# Editing a nanobody against a DUF1844 domain-containing protein

The target, a DUF1844 domain-containing protein: MADQPQITFTLFVLSLAASAEIHLGSLPPPGSDKPQPPNLKAASHLIEVLAMLKDKTSGNLDEDEERRVDSVLYDLRLRFVEASGGEKRVVEP

The starting nanobody: QVQLVESGGGLVQAGGSLRLSCAASGRTSILPAMGWFRQAQGKEREFVATIILRYGDTYYTNSVKGRFTISRDDATNTVYLQMNSLKPEDTAIYYCAALRDPLDLNVNSPSTYDYWGQGTQVTVSS

Predicted structure:
């Protein structure tokens, strides 16, 4: 058992962020070259999970961990707006 | 498709320093992490250091903390391993590796990494 996983809060956050990005259609899933169509409900759920984890860990994160979770949430929320804001006003016939 | 090319290995006396380089080419823009592993004669390949390319977070095996520094040149897709205070126990073939699966950030497991360089020999004499 020479290969024990290194488990950190930051690595966990980054894995959840990647899952959210896959659901936002901005990152291809493993084994694929193509992004999938957005699943905004799944993406929103994962963003809410990350926000809950930040709240539950308040006061218990070191400076690097806090900076990372904040950066991830900011990036994901921006990407969510872009994915959902694709409903720009369109002149329909 | 990613290709990794290491350089900077060599012979150095104990207490000395070396800087390894790993140049990445191909589809590098979506790689979550790059790192270094090493294999001493007769031993299994072991984790040395990894950097998360997007955010810069770094991870080290305990035996190199404070002596080795992994870094990235933002402009050149090149990852470095600065090795200071080298010991004979650091003698090994050093491999650059890249992790493709962003959902499996098990950074210290060789099996998680999809792309590997050919390796560069580092020899630390007493």
């Amino acid at each position: 058992m020479a290969d024990q996983p290194q488990i950190t809060f930051t690595l966990f956050v980054l894995s959840l962020a990647a899952s959210a990005e896959i659901h936002l259609g901005s990152l291809p899933p493993p084994g694929s070259d193509k992004p999938q169509p957005p699943n905004l409900k799944a993406a929103s759920h994962l963003i809410e999970v990350l926000a809950m984890l930040k709240d539950k860990t308040s006061g218990n994160l070191d400076e690097d961990e806090e900076r990372r979770v904040d950066s991830v949430l900011y990036d994901l929320r921006l990407r969510f707006v872009e994915a959902s804001g694709g409903e720009k006003r369109v002149v329909e016939p | 498709q990613v290709q990794l090319v290491e350089s900077g290995g060599g012979l150095v006396q104990a207490g000395g320093s070396l800087r390894l380089s790993c140049a990445a080419s191909g589809r590098t823009s979506i790689l979550p992490a790059m790192g270094w592993f090493r294999q001493a004669q007769g031993k299994e390949r072991e984790f040395v250091a990894t950097i998360i390319l997007r955010y810069g977070d770094t991870y080290y095996t305990n035996s190199v903390k404070g002596r080795f520094t992994i870094s990235r040149d933002d402009a050149t897709n090149t990852v470095y391993l600065q090795m200071n205070s080298l010991k004979p126990e650091d003698t090994a073939i050093y491999y650059c590796a890249a992790l493709r699966d962003p959902l499996d950030l098990n950074v210290n497991s060789p099996s998680t990494y999809d792309y590997w360089g050919q390796g560069t020999q580092v020899t630390v004499s007493s």

Numbering is sequential along each chain. The site spans a target helix bearing Leu11, Leu14, Ala18 and Glu21, nearby Arg68, the N-terminal stretch and a loop around Pro30. The binder meets it mainly through its CDR2 and CDR3 loops, while CDR1 reaches target Asp33.

All complexes here are modelled, so structures and binding outcomes are predictions, not measurements. Each step edits the baseline, the best binder so far, and carries forward only if it improves the prediction.

## The helix face and its borders

What happens with proline 32 to tyrosine and leucine 103 to phenylalanine?

Prediction: Binding is stronger, and both edits enter the baseline. Tyr32 grazes target Leu14, Ser15 and Ala18, where proline had no stable contact. Phe103 lies against target Ser15 and Ser19, a narrower footprint than leucine's. The pose shifts, and binder Tyr55 gains hydrogen bonds to target Glu21 and the Ala18 backbone, so the benefit may be indirect.

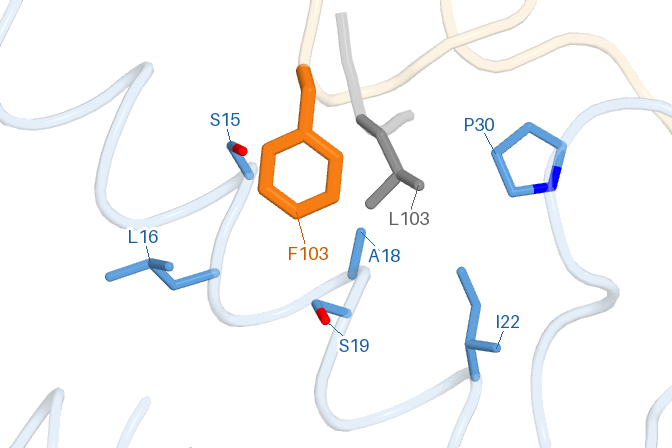
Leucine 103 (gray, old) to phenylalanine (orange, new), with target Ser15, Ser19 and Ile22 in blue. The close-ups each come from a single predicted structure, whose polar contacts are dashed; some don't hold up in repeat predictions, and the text doesn't count them.

How do serine 29 to leucine and aspartate 57 to isoleucine fare?

Prediction: The pair weakens binding. Ile57 touches target Thr10, Leu14 and Arg68 but cannot keep aspartate's salt bridge to Arg68, a plausible cost. Leu29 only brushes target Pro28.

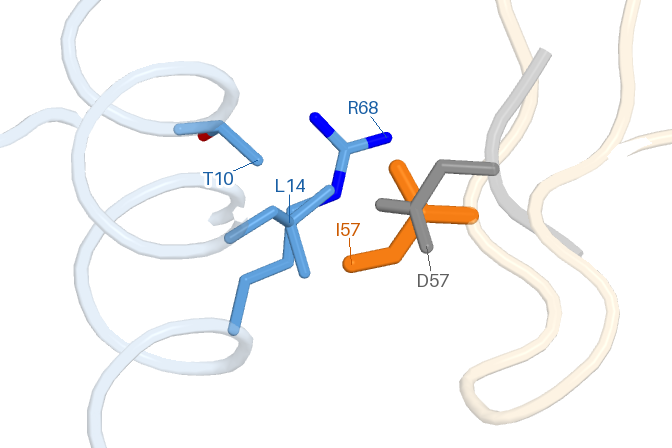
Aspartate 57 to isoleucine, beside target Thr10, Leu14 and Arg68.

What about tyrosine 32 to asparagine with phenylalanine 103 to leucine?

Prediction: Binding is far weaker. Leu103 recovers its original contacts, but Asn32 has no lasting partner. Hydrogen bonds from binder Tyr55 to target Ala18 and binder Pro102 to target Ser15 disappear, suggesting that one or both rings support the shifted pose.

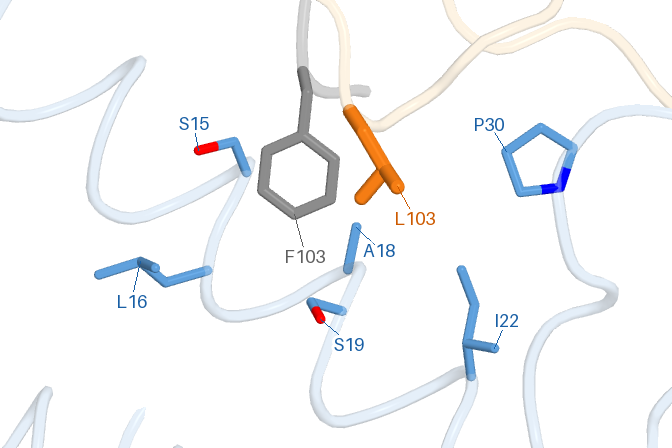
Phenylalanine 103 to leucine, near target Ala18, Ser19, Ile22 and Pro30.

What follows from arginine 54 to proline and leucine 105 to isoleucine?

Prediction: Binding is about the same, so the baseline stays. Ile105 preserves the hydrophobic contact with target Ile7 and Phe12. Pro54 gives up a salt bridge to target Glu21 and a hydrogen bond to the Ser26 backbone; new contact between binder Ile52 and target Leu14 may compensate.

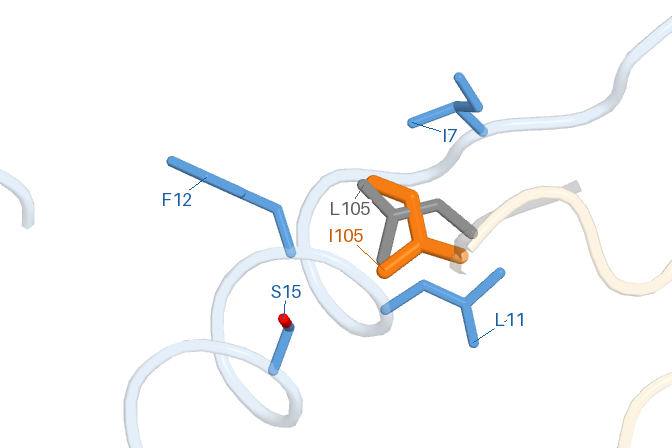
Leucine 105 to isoleucine, beside target Ile7 and Phe12.

## The Pro30 loop and the N-terminal stretch

What does arginine 100 to leucine do?

Prediction: It strengthens binding and joins the baseline. Arginine skims target Gly31, and leucine skims both Pro30 and Gly31. Such faint contacts do not explain the gain, though an uncharged side chain may suit this nonpolar stretch.

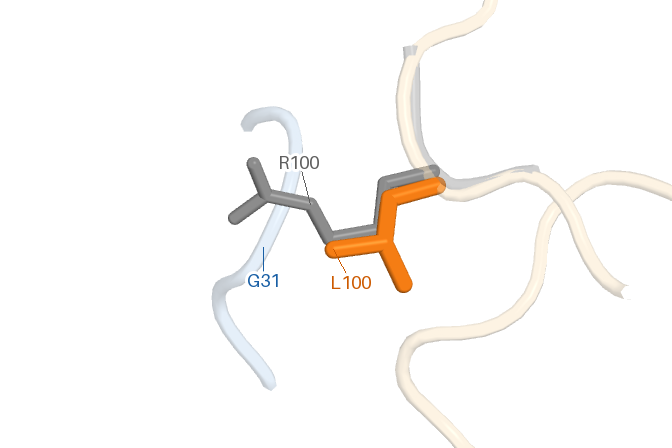
Arginine 100 to leucine, near target Gly31.

How does the binder respond to phenylalanine 103 to leucine and leucine 105 to glutamate?

Prediction: Binding becomes much weaker. Phe103 now covers target Ser15, Ser19, Ile22 and Pro30, whereas leucine only just reaches the serines. Glu105 puts a charge against hydrophobic target Ile7 and Phe12. Either edit could be responsible.

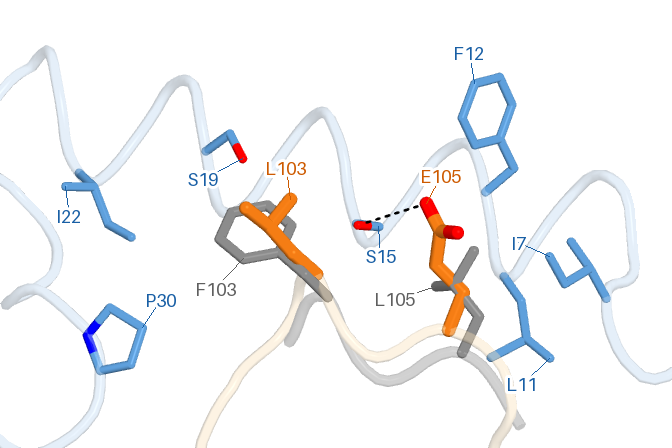
Leucine 105 to glutamate and phenylalanine 103 to leucine, with target Ile7, Phe12, Ser15 and Ser19.

What comes of arginine 54 to glycine and tyrosine 59 to histidine?

Prediction: Far weaker binding results. His59 still meets target Leu11, but Gly54 loses arginine's links to target Glu21, Ser26 and Leu27, and binder Tyr55 loses hydrogen bonds. Since proline was tolerated at 54, glycine's flexibility or the histidine is a likelier cause than the missing salt bridge alone.

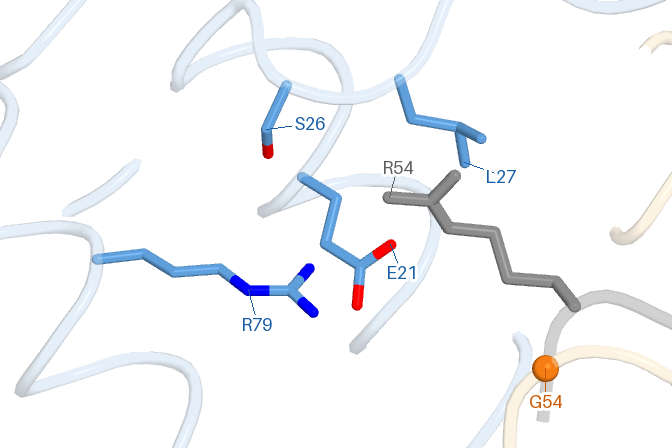
Arginine 54 to glycine, with target Glu21, Ser26, Leu27 and Arg79.

And isoleucine 30 to serine with aspartate 101 to asparagine?

Prediction: Binding is essentially unchanged, and neither edit is kept. Ser30 retains target Gly31 but lets go of Ser32 and Asp33, while Asn101 loosens against target Pro30. These loop contacts appear to tolerate trimming.

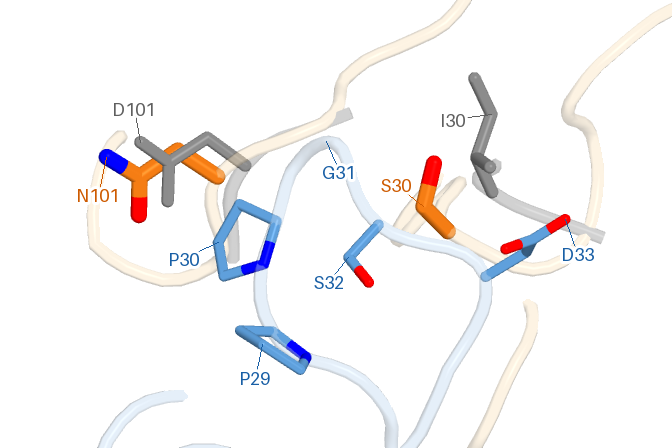
Isoleucine 30 to serine and aspartate 101 to asparagine, along target Pro29 through Asp33.

What is the effect of isoleucine 52 to valine and asparagine 106 to arginine?

Prediction: Binding holds roughly level, leaving the baseline in place. Val52, like isoleucine, hardly reaches the target. Arg106 trades a faint contact with target Gln6 for a firmer one with Ile7, without evident net benefit.

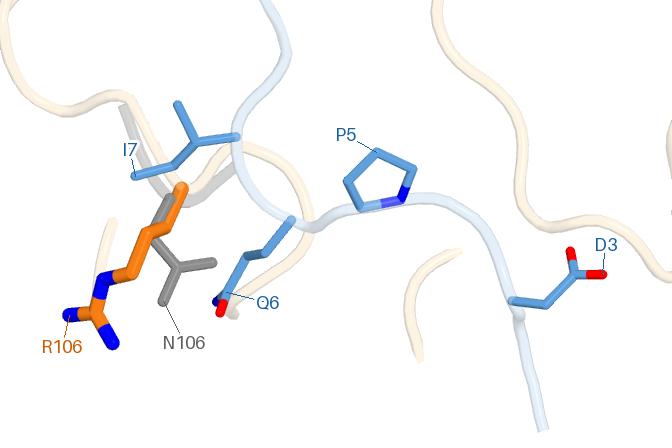
Asparagine 106 to arginine, near target Gln6 and Ile7.

Where do serine 29 to isoleucine and tyrosine 32 to aspartate lead?

Prediction: They make binding much weaker. Ile29 brushes target Gly31 and Ser32, Asp32 loses tyrosine's light contact with the helix, and binder Arg27 loses its salt bridge to target Asp33. Binder Ile30 also changes partners, suggesting that CDR1 is displaced.

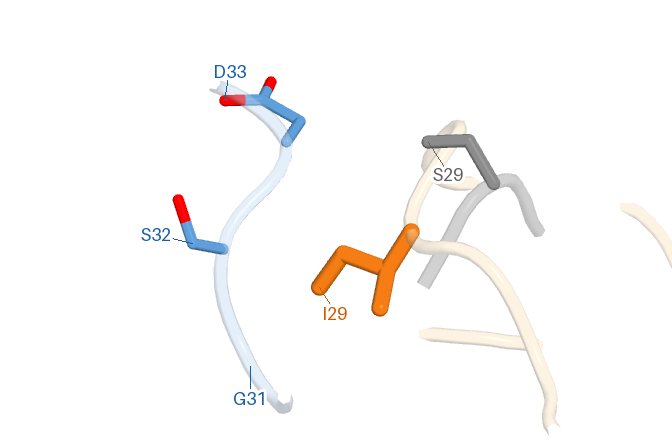
Serine 29 to isoleucine, beside target Gly31, Ser32 and Asp33.

## Around target Ala18

What happens with aspartate 101 to phenylalanine and proline 102 to leucine?

Prediction: Binding is far weaker. In the baseline, both residues rest against target Pro30, and binder Pro102 also meets target Ala18 and Ser15. The edited binder cannot be placed reliably, so crowding by larger side chains is only a guess.

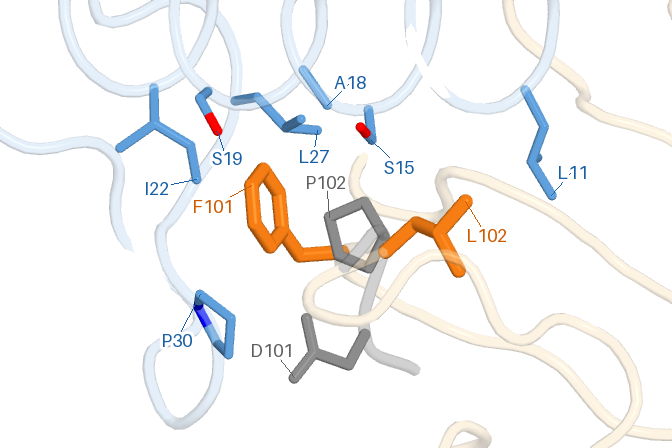
Aspartate 101 to phenylalanine and proline 102 to leucine, with target Ser15, Ala18 and Pro30.

How about tyrosine 55 to threonine and leucine 100 to phenylalanine?

Prediction: Binding weakens sharply, and the modelled pose is too uncertain to read. Threonine is probably too short to copy tyrosine's hydrogen bonds to target Ala18 and Glu21, but added bulk at 100, near the target loop, may also matter.

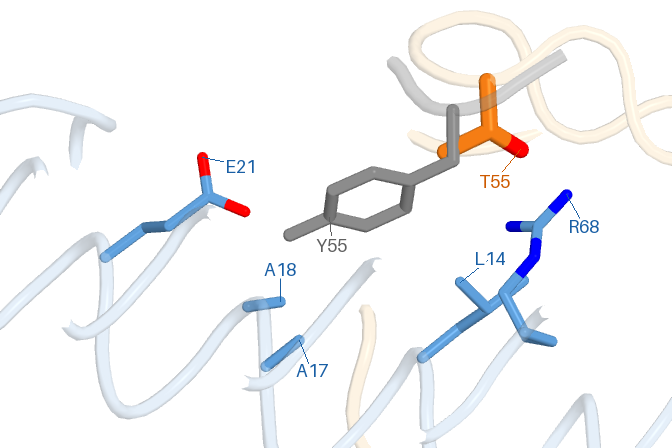
Tyrosine 55 to threonine, with target Leu14, Ala18, Glu21 and Arg68.

What does proline 102 to serine do alone?

Prediction: Binding is weaker. The backbone hydrogen bond to target Ser15 survives, but packing against Ala18 and Pro30 goes, and binder Phe103 loses target Ser15 and Ile22. Proline's rigid ring seems both to supply nonpolar surface and to position its neighbour.

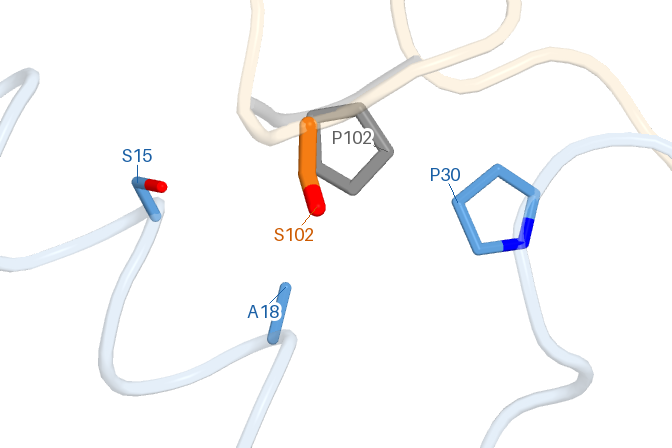
Proline 102 to serine, beside target Ser15, Ala18 and Pro30.

## Around target Leu11 and Leu14

What follows from tyrosine 59 to phenylalanine and asparagine 106 to lysine?

Prediction: Binding is stronger, and the baseline takes both edits. Without the hydroxyl, Phe59 keeps target Leu11 and adds Thr10. Lys106 reaches target Ile7, presumably with its hydrocarbon stem. Arginine made that contact without a gain, which hints at Phe59, but neither edit is isolated.

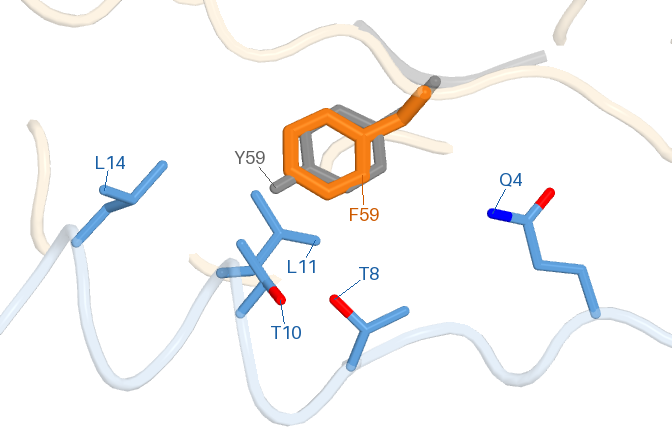
Tyrosine 59 to phenylalanine, near target Thr10, Leu11 and Leu14.

How do serine 29 to aspartate and tyrosine 32 to phenylalanine fare?

Prediction: Much weaker binding follows. Of tyrosine's light contacts, Phe32 keeps only target Ala18. Asp29 loses touch with target Asp33, whose like charge may repel it. These small contact changes do not fully explain the drop.

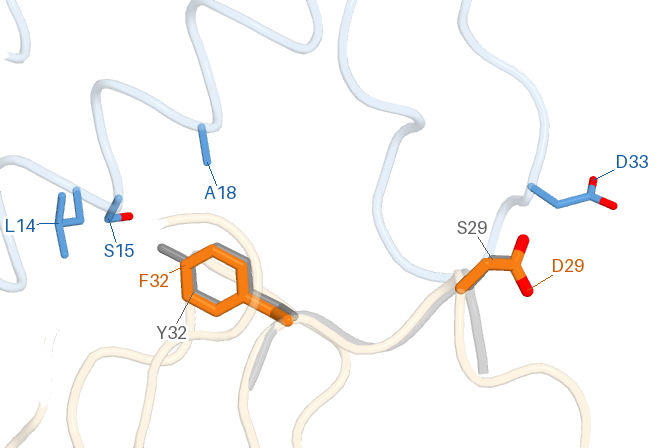
Tyrosine 32 to phenylalanine and serine 29 to aspartate, with target Leu14, Ser15, Ala18 and Asp33.

What comes of tyrosine 55 to valine and asparagine 108 to leucine?

Prediction: The pair leaves binding far weaker. Val55 keeps target Leu14 but loses the hydrogen bonds to Ala18, Glu21 and Arg68, a likely cost. Leu108 moves from target Gln6 to Gln4 and may contribute too.

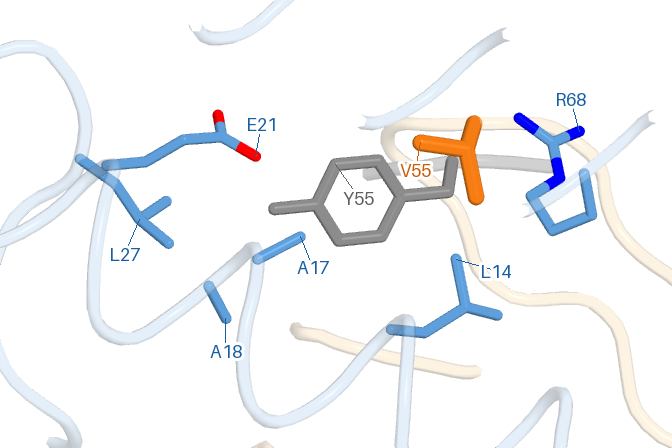
Tyrosine 55 to valine, with target Leu14, Ala18, Glu21 and Arg68.

## The whole interface

The best design carries Tyr32, Phe59, Leu100, Phe103 and Lys106. Its predicted binding is far stronger than the starting nanobody's, and its interface is confidently modelled.

Its sequence: QVQLVESGGGLVQAGGSLRLSCAASGRTSILYAMGWFRQAQGKEREFVATIILRYGDTFYTNSVKGRFTISRDDATNTVYLQMNSLKPEDTAIYYCAALLDPFDLKVNSPSTYDYWGQGTQVTVSS

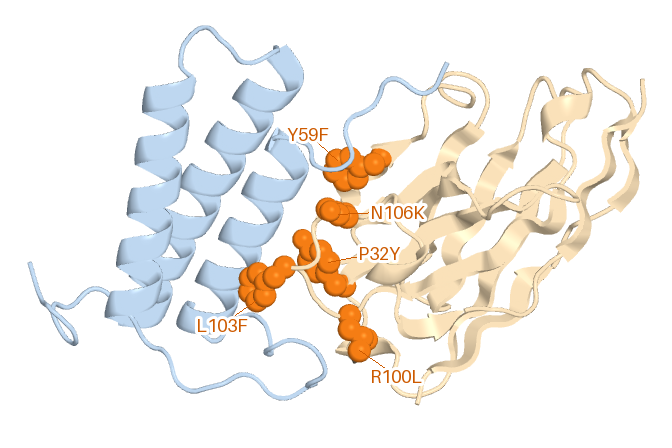
The final complex, with the target pale blue, the binder pale orange and the changed side chains as orange spheres.

The predictions favor rings along the target helix: binder Tyr55 hydrogen bonding to target Ala18 and Glu21, binder Pro102 against target Ala18 and Pro30, binder Phe103 over target Ser19 and Ile22, and binder Phe59 beside target Leu11. They also favor tyrosine at binder position 32, leucine over arginine at 100, an acid at 57 facing target Arg68, and a hydrophobic residue at 105 against target Ile7 and Phe12. Only positions 100 and 102 are tested singly, so the other preferences are inferred from pairs.

Binder positions 30, 52 and 106 look more forgiving. The predictions disfavor designs that shrink Tyr55 or Phe103, replace Tyr32 or Pro102, put glycine at 54, or bring a negative charge to 105.